# Tuning a nanobody against phosphoenolpyruvate--glycerone phosphotransferase

Our starting design is a nanobody aimed at a mostly helical surface of phosphoenolpyruvate--glycerone phosphotransferase. All structures and effects described here come from computation, not from experiments.

Target sequence: MSLGIVVVSHVPEIAAGIQRLLGQVAQDVSITIAGGTDDNQVGTSLTKITQAFDANHADELLAFYDLGSAKMNLEMAIEMSDKTVHLYDTALIESAYTAASLLQAAVPLADVEAQLAPLKIK

Starting nanobody: QVQLVETGGGLVQAGGSLRLSCAASGNTLSGFILGWFRQAPGKQRELVAAIDNFGETEYADSVKGRFTISRDNTKGSVYLQMNSLKPEDTAVYYCAAGPGLNFGRGYIYWGRGTQVTVSS

The predicted pose of the binder on its target:
Amino acid sequence: MSLGIVVVSHVPEIAAGIQRLLGQVAQDVSITIAGGTDDNQVGTSLTKITQAFDANHADELLAFYDLGSAKMNLEMAIEMSDKTVHLYDTALIESAYTAASLLQAAVPLADVEAQLAPLKIK
Amino acid sequence: QVQLVETGGGLVQAGGSLRLSCAASGNTLSGFILGWFRQAPGKQRELVAAIDNFGETEYADSVKGRFTISRDNTKGSVYLQMNSLKPEDTAVYYCAAGPGLNFGRGYIYWGRGTQVTVSS
């Protein structure tokens, strides 16, 4: 069972930039993104989030988001998905980067979560 | 799951050189910040050198210009080239790795250490 990462941001370019950053250290980890509204404005999209969950190659996902107003769409997408999705209320860049580096090294989820815990800010 | 093994320690005369190596079993370390620490008897463990995922380095003031850290992500290895060794460099040297949001903290895997002894 593989673990993947989903990054959600209100800004399409932030999500894409984080994906690019994570890709440098985690070439074997599936990383998908949802950025902006359906028409690429500032905000989030339930549709884009569900598409990011589905497109991820992994069956179990670690999800990170920028601002708390994304959480409602994330929780709805999680309820709709048949994948297991772990949602973290952590600092976005730092926690997604930590998760990516540890997953690339095949660190077990429990140990990954131990490293994410100090990054909780939401 | 990540095990780090240091090699290359030993006895050397002052002014000499040693190269420490550290390898991870089953891992390339490419996603980690890597560090070398040392601990002399009765002293606290201190950072000697660190290298991040992007090749940026940091060194303790006492070793700047004498020690060089490097990494080989293909082999999953990190190295410490130690030149112009002094008796005060005598310590057990530890390899460390972690997700590393900064050079001084967040190392979660540690090797067993290798003894470096510098005689006058």
């Amino acid at each position: 069972m593989s673990l993947g990462i989903v990054v959600v941001s209100h800004v399409p370019e932030i999500a894409a930039g984080i994906q690019r950053l994570l890709g440098q250290v985690a070439q074997d980890v599936s990383i998908t993104i949802a950025g902006g509204t359906d028409d690429n404005q500032v905000g989030t999209s339930l549709t884009k989030i569900t598409q990011a969950f589905d497109a991820n190659h992994a069956d179990e996902l670690l999800a990170f988001y920028d601002l708390g107003s994304a959480k409602m769409n994330l929780e709805m997408a999680i309820e709709m998905s048949d994948k297991t999705v772990h949602l973290y209320d952590t600092a976005l860049i730092e926690s997604a980067y930590t998760a990516a580096s540890l997953l690339q090294a095949a660190v077990p989820l429990a140990d990954v979560e131990a490293q994410l815990a100090p990054l909780k800010i939401k | 799951q990540v095990q780090l093994v240091e090699t290359g320690g030993g006895l050397v005369q002052a002014g000499g050189s040693l190269r420490l190596s550290c390898a991870a079993s089953g891992n390339t370390l490419s996603g980690f910040i890597l560090g070398w620490f040392r601990q002399a008897p009765g002293k606290q463990r201190e950072l000697v050198a660190a290298i991040d995922n992007f090749g940026e380095t940091e060194y303790a003031d006492s070793v700047k210009g004498r020690f060089t850290i490097s990494r080989d992500n293909t082999k999953g290895s990190v190295y410490l080239q130690m030149n112009s060794l002094k008796p005060e460099d005598t310590a057990v040297y530890y390899c460390a790795a972690g997700p590393g949001l900064n050079f001084g903290r967040g190392y979660i895997y540690w090797g067993r250490g290798t003894q470096v002894t510098v005689s006058s």

Residues are numbered sequentially along each chain, without an antibody numbering scheme. In CDR1, Gly31 makes a backbone hydrogen bond to target Ser101, and Phe32 lies against Leu102 and Ala105. In CDR2, Asn53 touches Val25 and hydrogen-bonds to Tyr97, which also supports binder Phe54. CDR3 sets Pro99 on the target's Thr98 and Leu102, Leu101 on Glu94 and Leu119, Ile108 on Gln115, and Tyr109 on Val107.

Each mutant is built from, and compared with, the best design so far, called the template. All substitutions are in the nanobody.

## S30T and G104Y

What happens with an added methyl group in CDR1 and an aromatic ring in CDR3?

Result: S30T with G104Y is predicted to strengthen binding, and this mutant becomes the template. Ser30 only grazes target Gln104, whereas Thr30 rests on Val25, a plausible partner for its methyl group. Binder position 104 makes no lasting contact before or after, and Gly31 loses its bond to target Ser101. Thr30 is the likelier contributor, but neither substitution is tested alone.

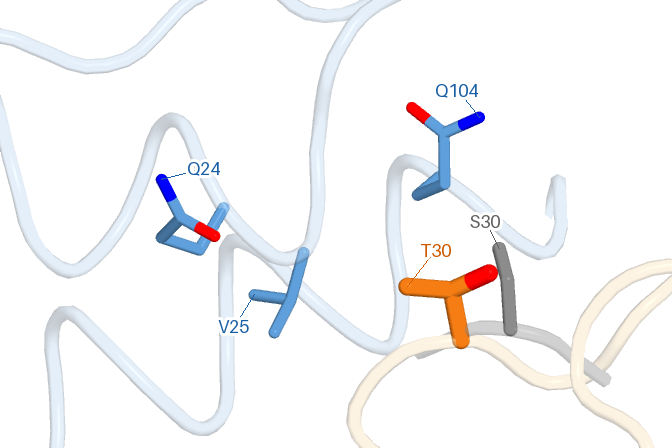
S30T near target Gln24, Val25 and Gln104, with the old side chain gray, the new one orange and target residues blue. These views use one predicted model apiece and draw its polar contacts as dashes; the text goes by what most predictions agree on, which may be fewer bonds.

## T30W

How does a much larger side chain fare at position 30?

Result: Predicted affinity decreases with T30W. The tryptophan lies against target Gln27 instead of Val25, and although binder Phe54 picks up Gln24, the template stays. The indole may be too large to sit where threonine does.

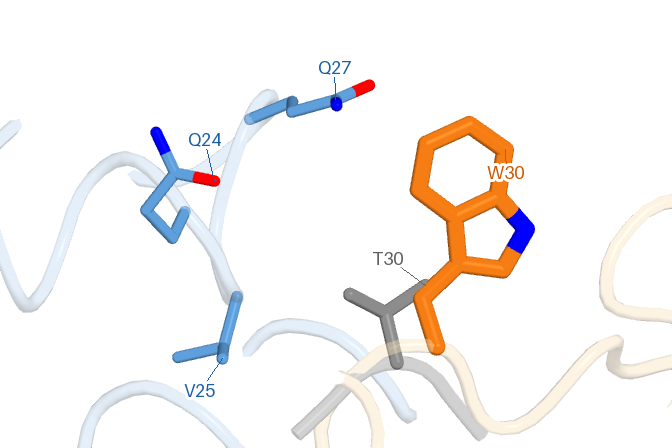
T30W with target Gln24, Val25 and Gln27.

## N27I and G31L

What do two aliphatic side chains do in CDR1?

Result: N27I plus G31L is predicted to destabilize the complex greatly, and no reliable binding pose emerges. In the template, Asn27 rests on target Ala105 and hydrogen-bonds to its backbone, while Gly31's backbone bonds to Tyr97. Isoleucine cannot supply that side-chain bond, and leucine may crowd the glycine's position.

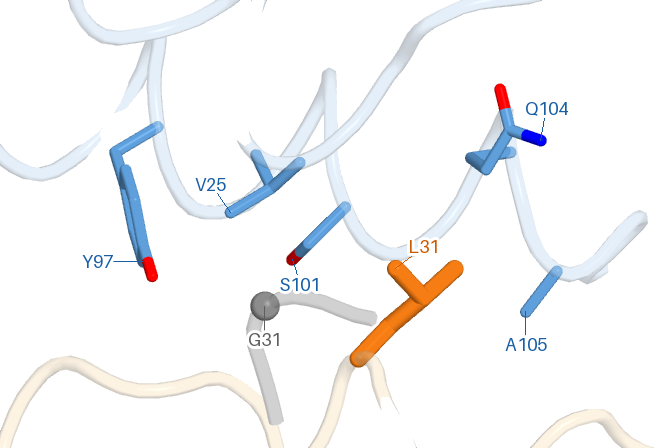
G31L with target Val25, Tyr97, Ser101, Gln104 and Ala105.

## N53F

What if an amide in CDR2 becomes a ring?

Result: N53F is predicted to stabilize the complex and is carried forward. The template's Asn53 only brushes target Val25 and Tyr97, but Phe53 settles onto Val25, suggesting that this nonpolar patch prefers a hydrophobic partner. Elsewhere, binder Phe54 gains Leu21, binder Leu101 trades Leu119 for Tyr97, and Phe32 lets go of Leu102.

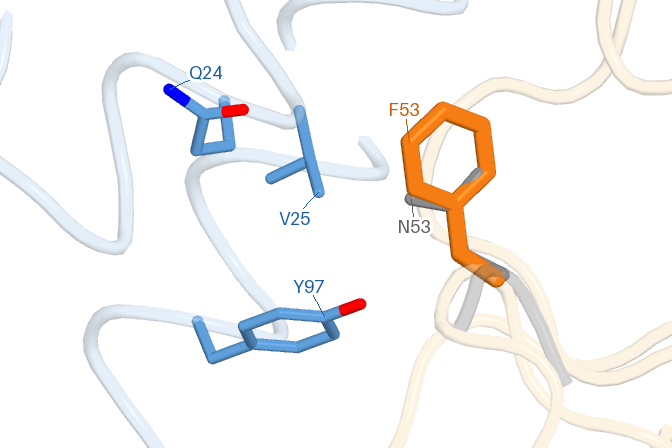
N53F with target Gln24, Val25 and Tyr97.

## F32Q

And the opposite exchange, ring to amide, in CDR1?

Result: F32Q is predicted to weaken binding sharply. Phe32 covers target Ser101 and Ala105, while glutamine merely skims them and Leu102. Binder Asn27 also stops packing against Ala105. A flexible, polar chain probably covers these small residues less well than a flat ring.

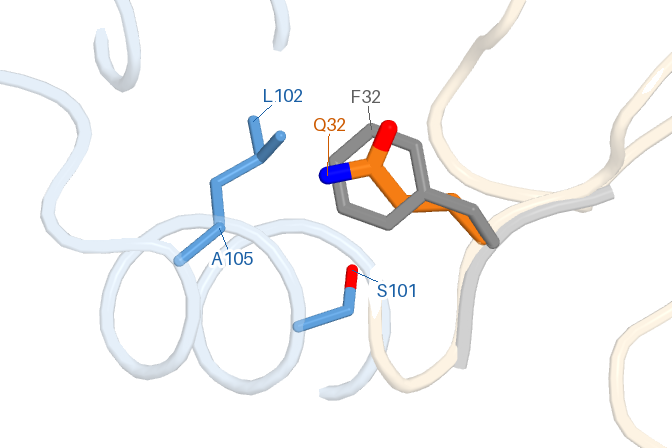
F32Q with target Ser101, Leu102 and Ala105.

## N27L and G31Y

How do leucine and tyrosine compare at these CDR1 positions?

Result: With N27L and G31Y, predicted affinity falls steeply, and the nanobody cannot be placed with confidence. Both replaced residues hydrogen-bond to the target in the template, Asn27 to Ala105 and Gly31 to Tyr97, so either substitution could be responsible.

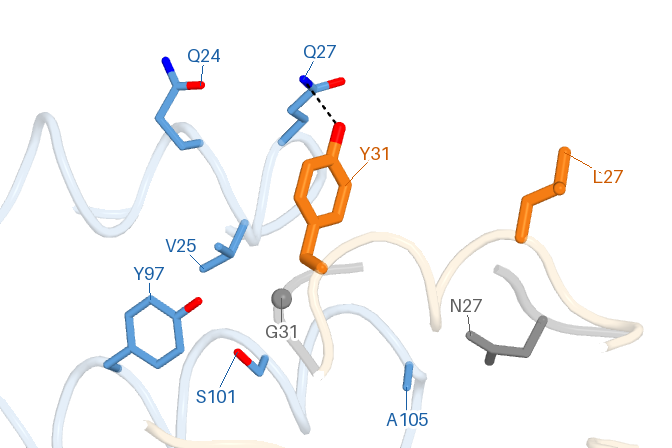
G31Y and N27L with target Gln24, Val25, Gln27, Tyr97, Ser101 and Ala105.

## G31H

What happens when position 31 changes alone?

Result: G31H is predicted to destabilize the complex severely, leaving the pose uncertain. This time the effect belongs to a single position. Glycine's backbone bond to target Tyr97 may need a close approach or a loop shape that larger residues prevent.

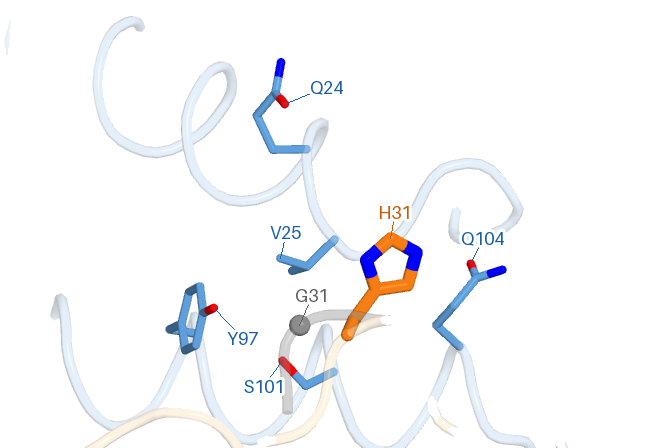
G31H with target Gln24, Val25, Tyr97, Ser101 and Gln104.

## G31I, F54Y and L101F

What comes of enlarging a residue in each CDR?

Result: G31I, F54Y and L101F together bring a large decrease in predicted affinity, with no dependable pose. All three original residues contact target Tyr97, and Phe54 also touches Leu21. Losing Gly31 could be explanation enough, so we learn little about the other two.

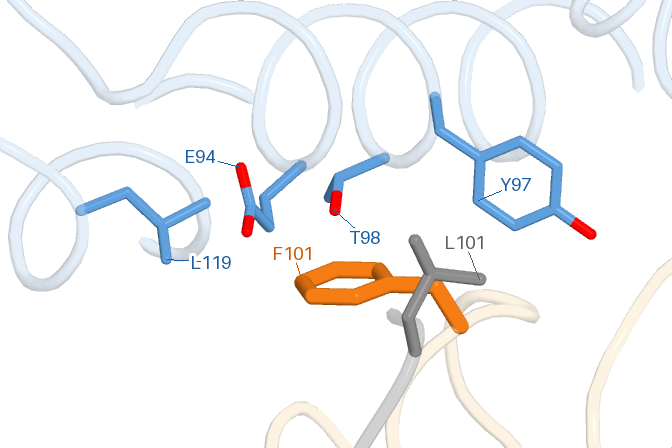
L101F with target Glu94, Tyr97, Thr98 and Leu119.

## G31Y and F54M

What if CDR1 gains a ring while CDR2 gives one up?

Result: The G31Y and F54M mutant is predicted to bind far more weakly, and its placement is unresolved. Methionine lacks the flat face that Phe54 offers target Leu21 and Tyr97, but its effect cannot be separated from the loss of Gly31.

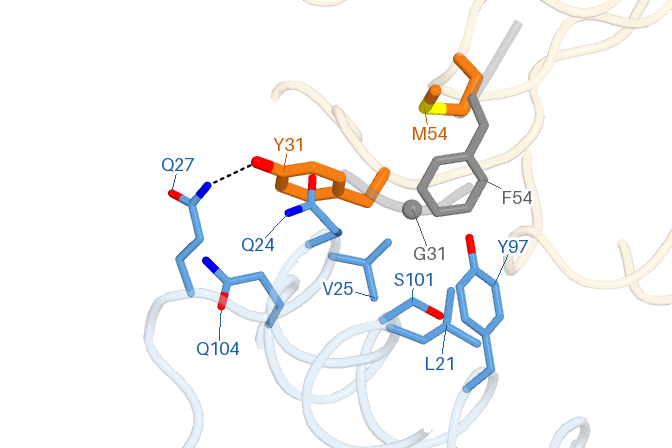
G31Y and F54M with target Leu21, Gln24, Val25, Gln27, Tyr97, Ser101 and Gln104.

## D52S, E56D and N102S

Does it matter if three residues without steady target contacts get shorter?

Result: Predicted affinity increases with D52S, E56D and N102S, and all three enter the template. Ser52 and Asp56 still make no lasting contact, and Ser102 just grazes target Glu94. However, binder Leu101 gains a backbone hydrogen bond to Glu94. The benefit may be indirect, through loop positioning, and no single substitution can be credited.

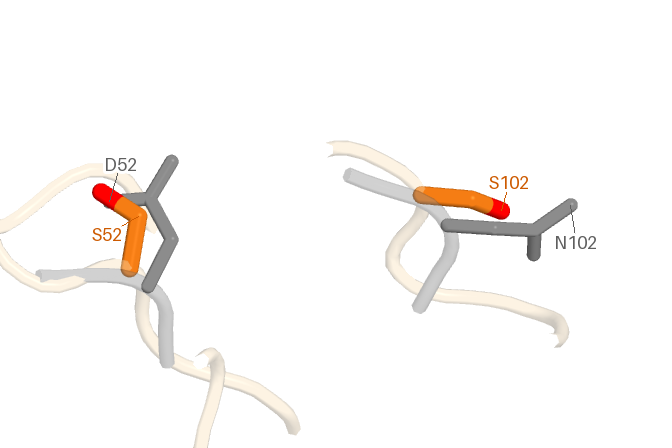
N102S and D52S, with no target residue close enough to be drawn.

## G100S and L101F

How does CDR3 respond to two larger neighbours?

Result: G100S with L101F is predicted to weaken binding substantially. Gly100 lightly touches target Glu94, Tyr97 and Thr98, whereas serine has no steady contact. Phe101 still packs against Glu94 and reaches Leu119, but gives up leucine's backbone bond to Glu94 and its contact with Tyr97. Binder Pro99 also loses a backbone bond to target Ser101, suggesting that the loop shifts.

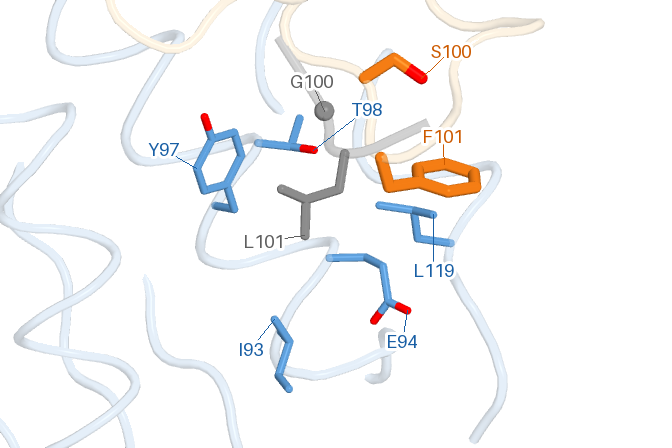
L101F and G100S with target Ile93, Glu94, Tyr97, Thr98 and Leu119.

## T30S and S102I

What about restoring serine at 30 and placing isoleucine at 102?

Result: The T30S and S102I pair is predicted to destabilize the complex. Ser30 keeps the contact with target Val25 and adds a hydrogen bond to its backbone. The visible losses are in CDR3: Ile102 leaves Glu94, Leu101 loses its backbone bond there, and Ile108 parts from Gln115. That points toward S102I without isolating it.

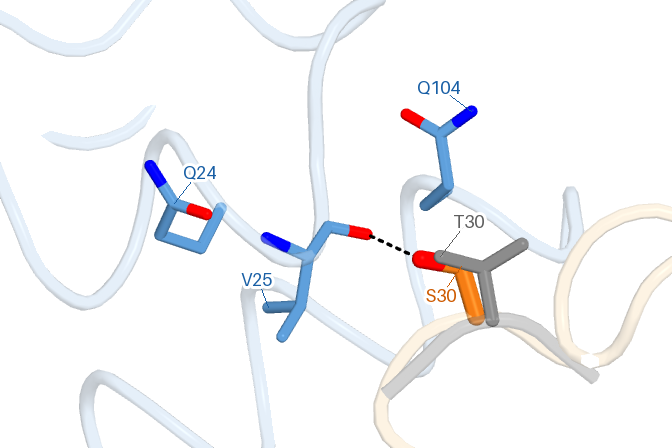
T30S with target Gln24, Val25 and Gln104.

## F32L, F54I and I108F

What if aromatic and aliphatic residues swap roles?

Result: Predicted affinity drops heavily with F32L, F54I and I108F, and no trustworthy pose is found. In the template, Phe32 covers target Ser101 and Ala105, Phe54 spans Leu21, Gln24, Val25 and Tyr97, and Ile108 meets Gln115. All three positions stay hydrophobic, so shape probably matters too.

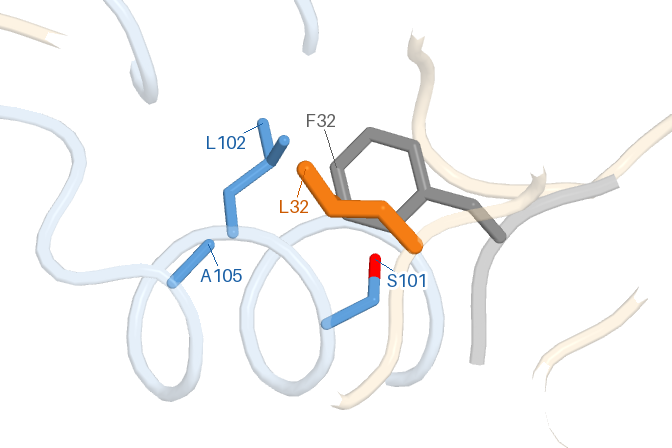
F32L with target Ser101, Leu102 and Ala105.

## F32Y and F54L

How do two conservative substitutions fare?

Result: F32Y with F54L is predicted to weaken binding greatly. Tyr32 keeps target Ser101 but not Ala105, and Leu54 only brushes Leu21 and Gln24, apparently too small to span the ring's patch. Binder Asn27 loses its bond and packing with Ala105, and Thr30's new contact with Gln104 does not compensate.

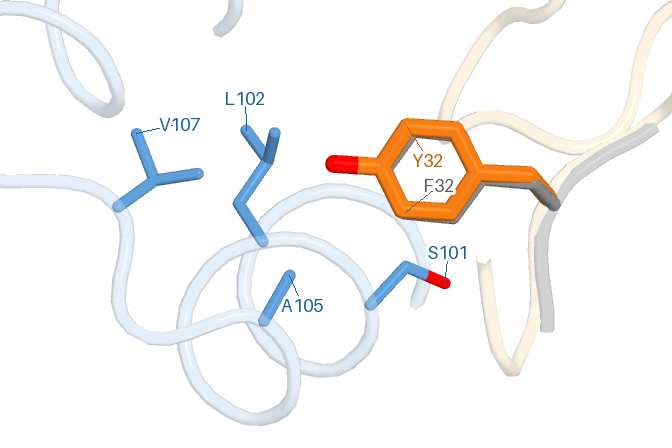
F32Y with target Ser101, Leu102, Ala105 and Val107.

## T30S, G100P and S102H

What do proline and histidine do in CDR3, alongside serine at 30?

Result: T30S, G100P and S102H are predicted to destabilize the complex markedly. Ser30 again touches and bonds to target Val25, and Pro100 packs against Tyr97, but His102 makes no lasting contact. Binder Phe32 gains Leu102 and Leu101 gains Leu119, while Phe54 loses Gln24 and Val25, and Pro99 loses its bond to Ser101. A stiffer CDR3 may tilt the nanobody, though the cause is not isolated.

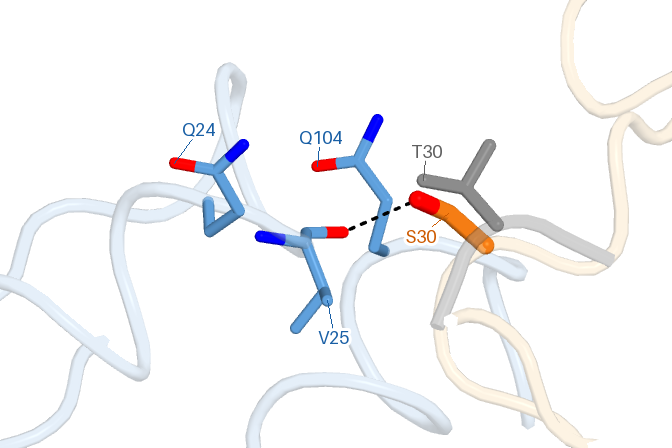
T30S with target Gln24, Val25 and Gln104.

## What this target wants

The best design carries S30T, D52S, N53F, E56D, N102S and G104Y. Its modelled interface is confident, and it is predicted to bind far more strongly than the starting nanobody.

Final nanobody: QVQLVETGGGLVQAGGSLRLSCAASGNTLTGFILGWFRQAPGKQRELVAAISFFGDTEYADSVKGRFTISRDNTKGSVYLQMNSLKPEDTAVYYCAAGPGLSFYRGYIYWGRGTQVTVSS

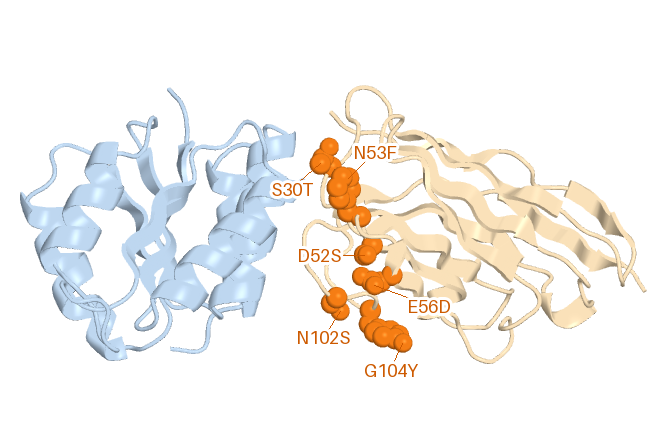
The final complex, with the target pale blue, the binder pale orange and side chains that differ from the start as orange spheres.

The predictions favor phenylalanine at binder positions 32, 53 and 54, covering the target's Ser101 and Ala105 and the patch formed by Leu21, Gln24, Val25 and Tyr97. They also favor a compact Thr30 against Val25 and glycine at 31, whose backbone bonds to Tyr97.

The best design keeps Asn27 bonded to Ala105. In CDR3, Pro99 lies on target Thr98 and Leu102, Leu101 on Glu94 and Tyr97, and Ile108 on Gln115, with backbone bonds from Pro99 to Ser101 and from Leu101 to Glu94. Small residues at 100 and 102 appear to suit this loop, though that evidence comes only from combined substitutions.

The clearest things to avoid, by these predictions, are bulk at 31, tryptophan at 30 and glutamine at 32. More tentatively, they argue against replacing Phe54 or trading CDR3's backbone hydrogen bonds for extra packing.